Mutating a minibinder against YdeE

The binder covers a patch of YdeE, a putative transcriptional regulator from Paenibacillaceae, that is formed by two helical stretches, part of a strand and nearby loops. This surface mixes glycines and aromatic rings with prolines and charged side chains.

Target sequence: MNSGAGDKMVSLDSFKLIGIDVRTTNQAEVSGQGKIGELWGRFWSADVQGALAKAAQEGDARVYGCYTDYENGAAGEYTILIGRMAGQAEDVPIGLTTVHVPAAKYAVFTTRRGPFGEVVHEAWQRIWEWASSSSEWERTYTGDFELYDERSADPENAVVDIYIAVK

Starting minibinder, 89 residues: MSEEEREEVRALKEIKRKIERGEPLTGRENKALREILEKYMDELPEPAREDAKKIARMLKYGGMGLYARPEYKEMFLTVIREVIKVVER

This is the structural model for those sequences.
Amino acid sequence: MNSGAGDKMVSLDSFKLIGIDVRTTNQAEVSGQGKIGELWGRFWSADVQGALAKAAQEGDARVYGCYTDYENGAAGEYTILIGRMAGQAEDVPIGLTTVHVPAAKYAVFTTRRGPFGEVVHEAWQRIWEWASSSSEWERTYTGDFELYDERSADPENAVVDIYIAVK
Amino acid sequence: MSEEEREEVRALKEIKRKIERGEPLTGRENKALREILEKYMDELPEPAREDAKKIARMLKYGGMGLYARPEYKEMFLTVIREVIKVVER
Repeated sequence: MNSGAGDKMVSLDSFKLIGIDVRTTNQAEVSGQGKIGELWGRFWSADVQGALAKAAQEGDARVYGCYTDYENGAAGEYTILIGRMAGQAEDVPIGLTTVHVPAAKYAVFTTRRGPFGEVVHEAWQRIWEWASSSSEWERTYTGDFELYDERSADPENAVVDIYIAVK
Repeated sequence: MSEEEREEVRALKEIKRKIERGEPLTGRENKALREILEKYMDELPEPAREDAKKIARMLKYGGMGLYARPEYKEMFLTVIREVIKVVER
């Protein structure tokens, strides 16, 4: 039995992520000209992982897929950053960038357990359907993110939380 | 080999080269890899057959760069080598 408005509501203070990013659209992503898959491949490269080991928050191995800078809500361009919680250092290593995610309230959607690409895709379908039909909550597009923690360590049997900023 | 098989081998060799060098795959390359694996995976010897099935499932929605992760890199490369052998025979 699925909840209609996310599985729970959470308020978070602002935070900063560090990683790599790309500008894309949902149309590009479904057309085979997408950039997100390539960005994930680059994220795992030795040079990016080495830079993150120095610049990301020590002791926090969680990975974020964070969507920001929406041009026209879900219909337009947006930036996705794949990264980790930024550490205390002021310097940003060459090749990395940061994003500031403002304080927000989130509707949190938890995937079913399964292959992570499939379950994340299914959860986004639920989110878009919910967003198109909800009268209770309105998306703010101030920063939305997928959170990859220990429950997603096995890519065949992953659970991922997706945080959707609302008002 | 047919022209289609020649194109499949060329794609696999390029994908293999990119994974070996730590270069990211494009969306087209990711899709091509998945489709080629699905076409030939039942002809592979074990354990490559099961590994190819796992890889194909992982790639369905982009694969999230698993081929670049140290834990999975050699599995991808081994499967690709086995598929090339099957297509070229």

All structures and binding effects described here are computed, and none is measured. Each step makes one mutation in the working design, the best design so far, and is judged against it.

1. Which direction does predicted binding move with M64S? Sharply downward. Met64, in a binder loop, rests against the target's Trp40, Phe116 and Tyr148 and makes a backbone hydrogen bond to its Trp44. With serine, no reliable complex is modelled. A short polar group probably cannot replace a long nonpolar one among these rings, and Met64 stays.

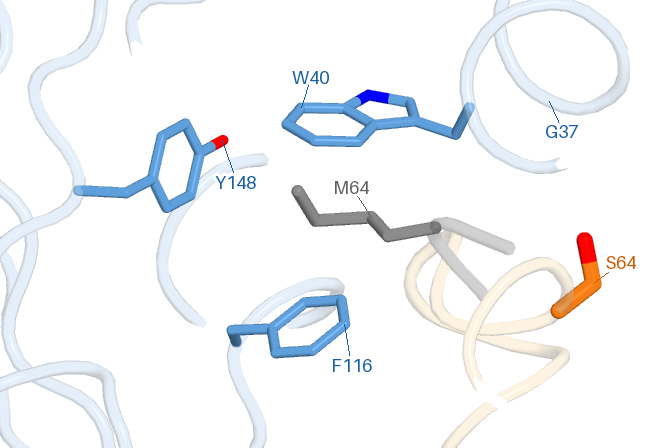
M64S laid onto the earlier design's pose, with the old side chain gray, the new one orange and target residues Gly37, Trp40, Phe116 and Tyr148 blue. In every panel, a dashed line is a polar contact in that particular model; some don't hold up in repeat predictions, and the text doesn't count them.

2. Is the binder with P24A predicted to be weaker or stronger? Stronger. In a binder loop, Pro24 lies against the target's Glu38, Gly41 and Arg42, and alanine keeps only Gly41 and Arg42. The contacts do not explain the gain, though removing the proline ring may let the loop settle more comfortably. P24A enters the working design.

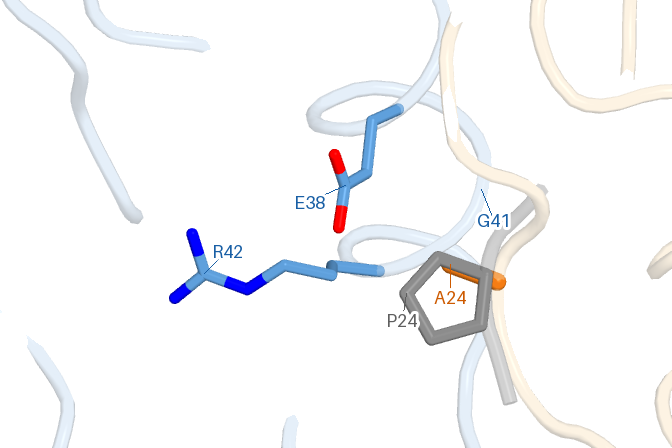
P24A with target residues Glu38, Gly41 and Arg42.

3. What outcome would you predict for complex formation with G65A? It is predicted to be disfavoured. The binder's loop residue Gly65 only grazes the target's Gly37, Trp40, Gly41 and Trp44, whereas alanine presses on Trp40. Even a methyl group may crowd this spot, or the loop may need glycine's backbone freedom. Gly65 is kept.

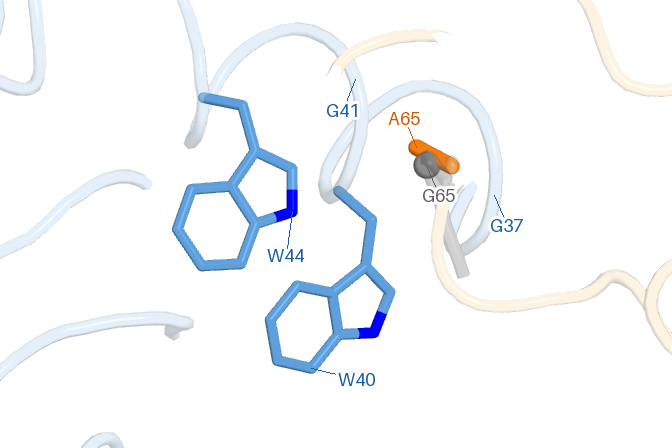
G65A with target residues Gly37, Trp40, Gly41 and Trp44.

4. What consequence does Y61N have for binding? Predicted binding becomes weaker. From its binder loop, Tyr61 spans Gly117, Glu118 and His121 on a target helix. Asparagine reaches only His121, and although the binder's Ala24 picks up the target's Glu38, that apparently does not make up for the broad ring. Tyr61 stays.

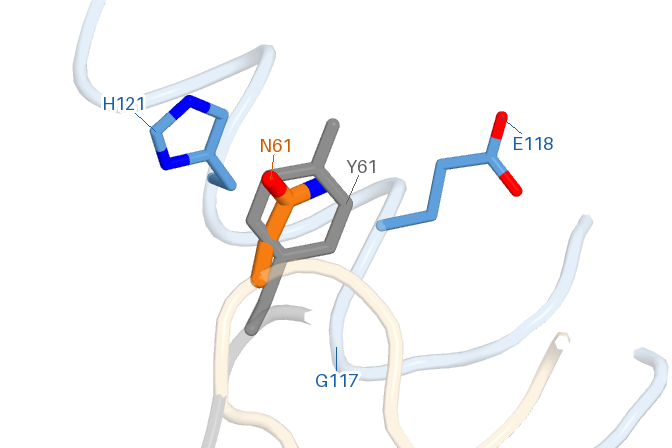
Y61N with target residues Gly117, Glu118 and His121.

5. True or false: with G65F, the binder is no longer expected to bind as well as the working design? True, and by a wide margin. Glycine's light touch on the target helix bearing Trp40 gives way to a complex that cannot be placed with confidence. Phenylalanine fares worse than alanine, which suggests there is little room here, and the mutation is dropped.

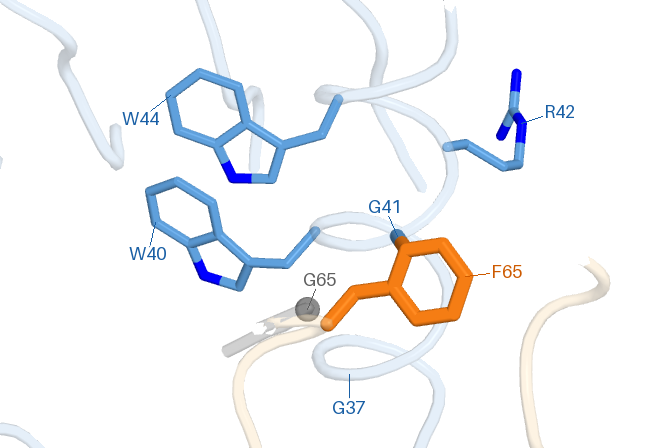
G65F with target residues Gly37, Trp40, Gly41, Arg42 and Trp44.

6. Does M64V impair binding to the target? Yes, predicted binding is severely impaired. Methionine nestles among the target's Trp40, Phe116 and Tyr148, but the valine variant finds no convincing bound arrangement. Valine is nonpolar but short and branched, so, taken with serine, it suggests that reach matters here. Met64 is retained.

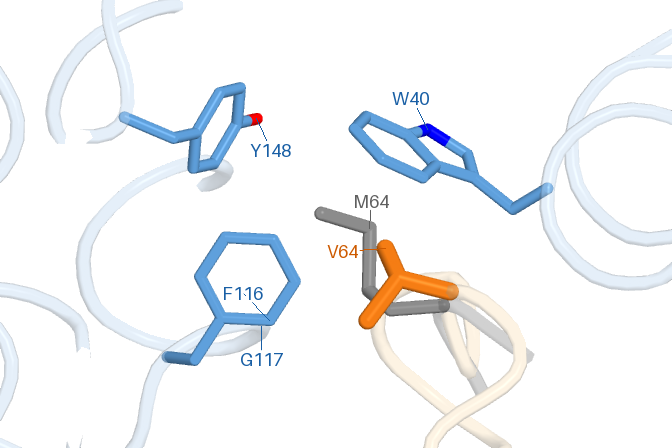
M64V with target residues Trp40, Phe116, Gly117 and Tyr148.

7. Which way does modelled binding move with L25R? Far downward. Leu25, in a binder loop, only brushes the target's Glu38, yet arginine leaves the binder's placement uncertain. So faint a contact does not explain the loss, and leucine may instead help shape the binder's own loop. Leu25 stays.

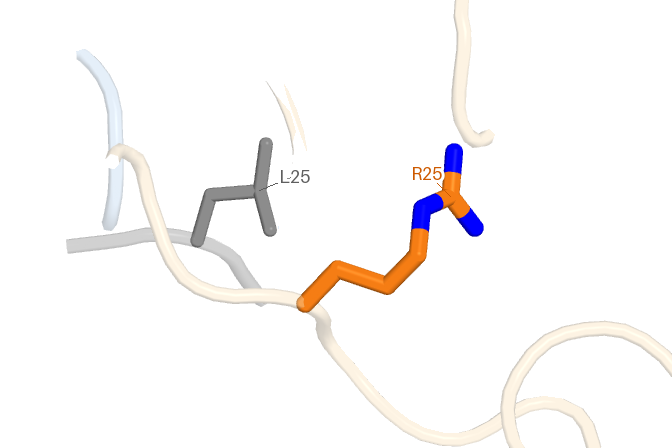
L25R, with no target residue close enough to be drawn.

8. Weaker or stronger: the binder with G62M? Weaker, by prediction. The binder's loop residue Gly62 skims the target's Gly37. Methionine reaches the target's Ile36, and the binder's Ala24 gains contact with the target's Glu38. These additions may come at the cost of a turn that suits glycine, and the working design is unchanged.

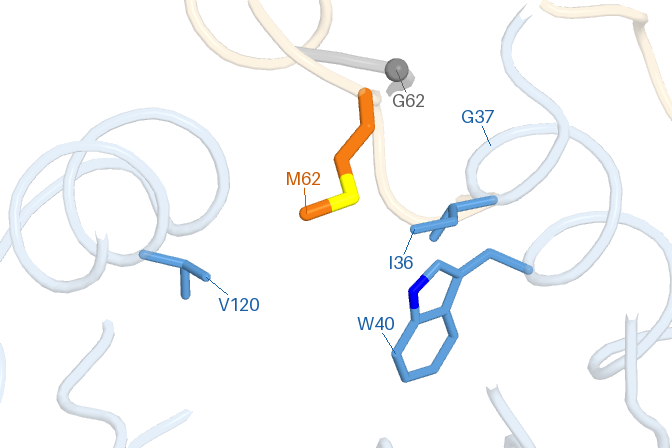
G62M with target residues Ile36, Gly37, Trp40 and Val120.

9. How would you expect complex formation to fare with Y61Q? It is predicted to be strongly disfavoured. Tyrosine covers the target's Gly117, Glu118 and His121, while glutamine yields no dependable model of the complex. Both amides lose ground at this position, pointing to a need for the flat aromatic surface. Tyr61 remains.

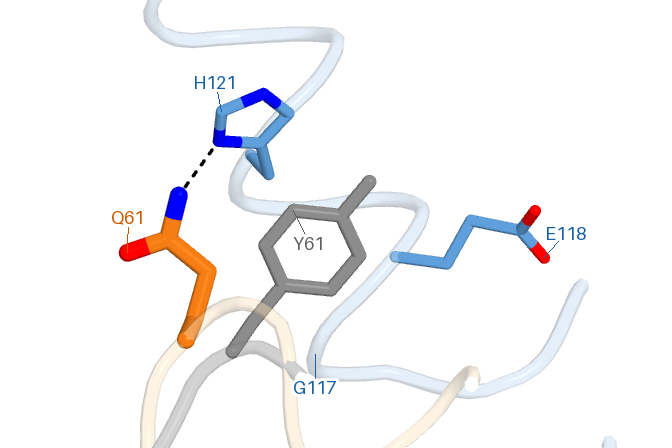
Y61Q with target residues Gly117, Glu118 and His121.

10. What consequence does R69M have for binding? Computed binding becomes much weaker. Arg69, in a binder loop, leans on the target's Trp44, and with methionine no trustworthy pose emerges. A positively charged guanidinium group can attract an aromatic face, which may be what neutral methionine lacks. Arg69 is kept.

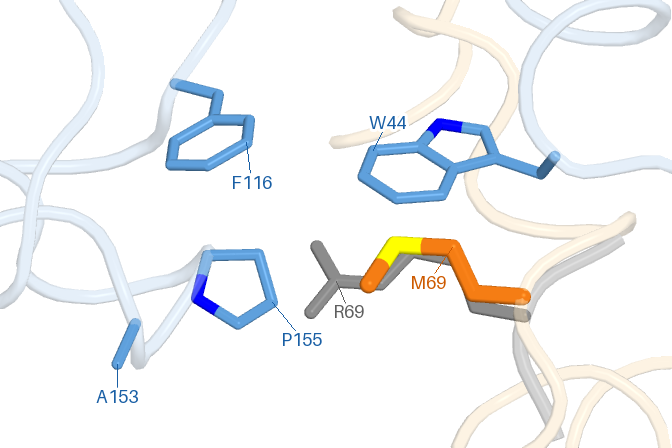
R69M with target residues Trp44, Phe116, Ala153 and Pro155.

11. True or false: with L44A, the binder is no longer expected to bind as well as the working design? False; it is predicted to bind better. Neither leucine nor alanine at this binder loop position makes lasting contact with the target, so the contacts offer no explanation and the effect may arise within the binder. L44A joins P24A in the working design.

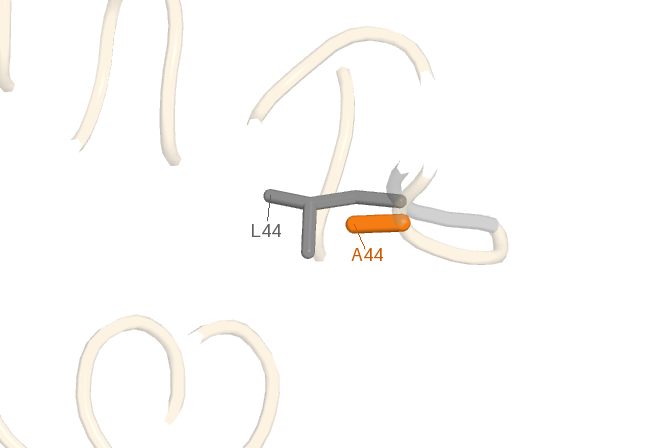
L44A, with no target residue near enough to be drawn.

12. Does M58W impair binding to the target? No, it greatly improves predicted binding. In the working design, Met58 on the binder's third helix touches the target's Glu156. Tryptophan lies against the target's Pro155 and hydrogen bonds to Glu156. Indole offers both a flat face and an NH donor, a plausible match for a proline beside a glutamate. M58W is carried forward.

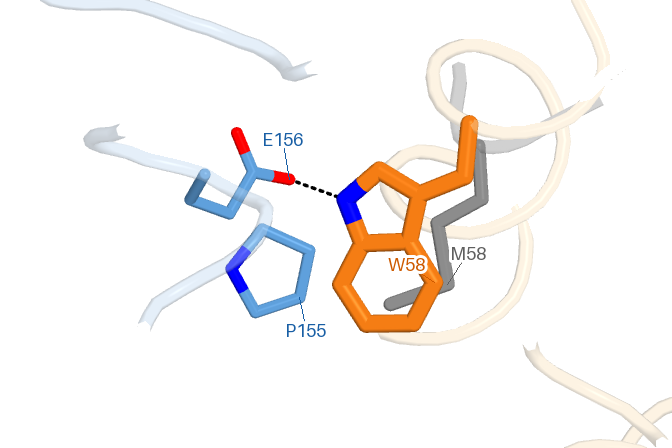
M58W with target residues Pro155 and Glu156.

13. Which direction does predicted binding move with L25R, now that L44A and M58W are present? Steeply downward. Like leucine, arginine hardly meets the target's Glu38. Elsewhere, the binder's Ala24 loses the target's Gly41 and Arg42 and the binder's Tyr67 loses Gly41, although its Tyr61 gains the target's Gly117. Arginine seems to unsettle the packing along the Gly41 helix, and Leu25 again stays.

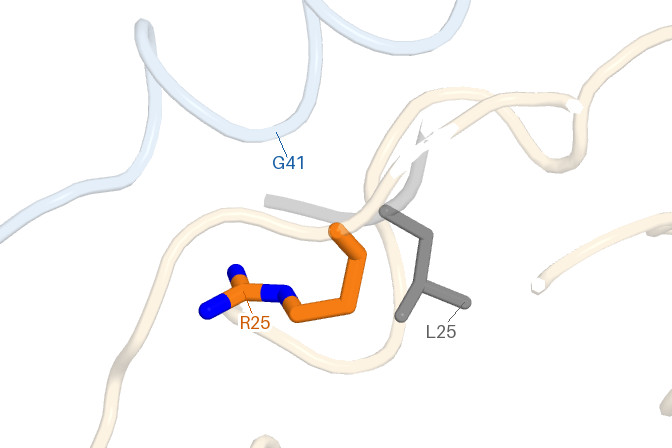
L25R with target residue Gly41.

14. Weaker or stronger: the binder with M64F? Neither; predicted binding is about the same. Phenylalanine preserves the contacts with the target's Trp40, Phe116 and Tyr148 and the backbone hydrogen bond to its Trp44. It adds the target's Gly117 and Val120, and the binder's Tyr61 also gains Gly117. The site appears to accept either large nonpolar residue, but the extra contacts bring no clear benefit, so Met64 remains.

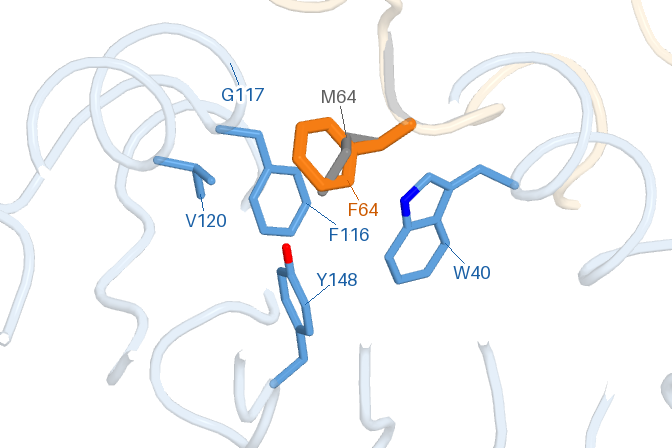
M64F with target residues Trp40, Phe116, Gly117, Val120 and Tyr148.

15. What outcome would you predict for complex formation with Y67F? It is predicted to be heavily disfavoured. The binder's loop residue Tyr67 sits on the target's Gly41, while phenylalanine holds no persistent contact. The binder's Ala24 and Ala68 also lose the target's Arg42 and Gly41, respectively. In exchange, Ala24 meets the target's Glu38, the binder's Tyr61 meets the target's Gly117, and the backbones of binder Arg28 and target Gly32 form a hydrogen bond. The hydroxyl may help position the loop, though no partner for it is evident. Tyr67 stays.

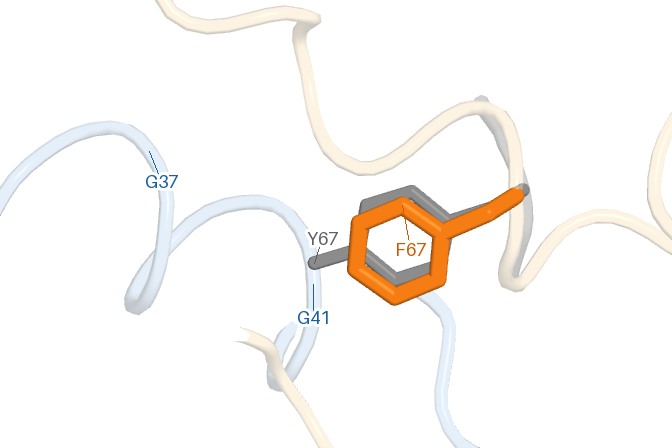
Y67F with target residues Gly37 and Gly41.

The best design overall carries P24A, L44A and M58W. It is predicted to bind far better than the start, and its interface is modelled with confidence.

Final sequence: MSEEEREEVRALKEIKRKIERGEALTGRENKALREILEKYMDEAPEPAREDAKKIARWLKYGGMGLYARPEYKEMFLTVIREVIKVVER

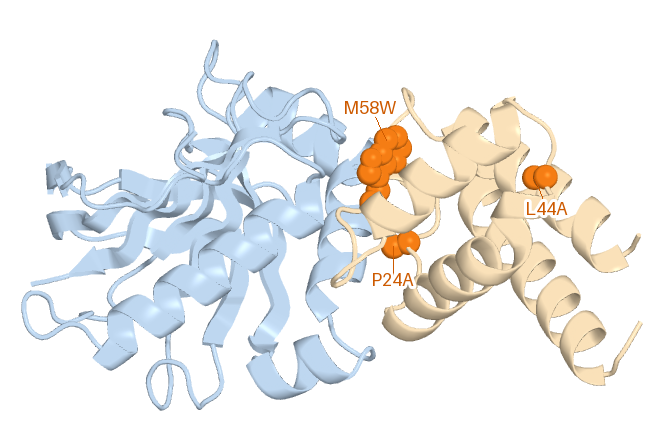
The final complex, with the target pale blue, the binder pale orange and the side chains changed by P24A, L44A and M58W as orange spheres.

Against YdeE, the predictions favour a long or aromatic nonpolar residue, methionine or phenylalanine, at binder position 64, set among the target's Trp40, Phe116 and Tyr148. They favour tryptophan at 58 for the target's Pro155 and Glu156, tyrosine at 61 for its Glu118 and His121, tyrosine at 67 over its Gly41, and arginine at 69 against its Trp44. Alanine is preferred to proline at binder position 24 and to leucine at 44. The final model also has a salt bridge from binder Arg57 to target Glu156 and a hydrogen bond from binder Arg28 to target Gln33, though no step tests either.

In the binder, the predictions argue against short side chains at 64, amides at 61, methionine at 69, arginine in place of Leu25 and removal of the Tyr67 hydroxyl. They also favour keeping glycine at 62 and 65, where a side chain can add contact with the target and still lower predicted binding.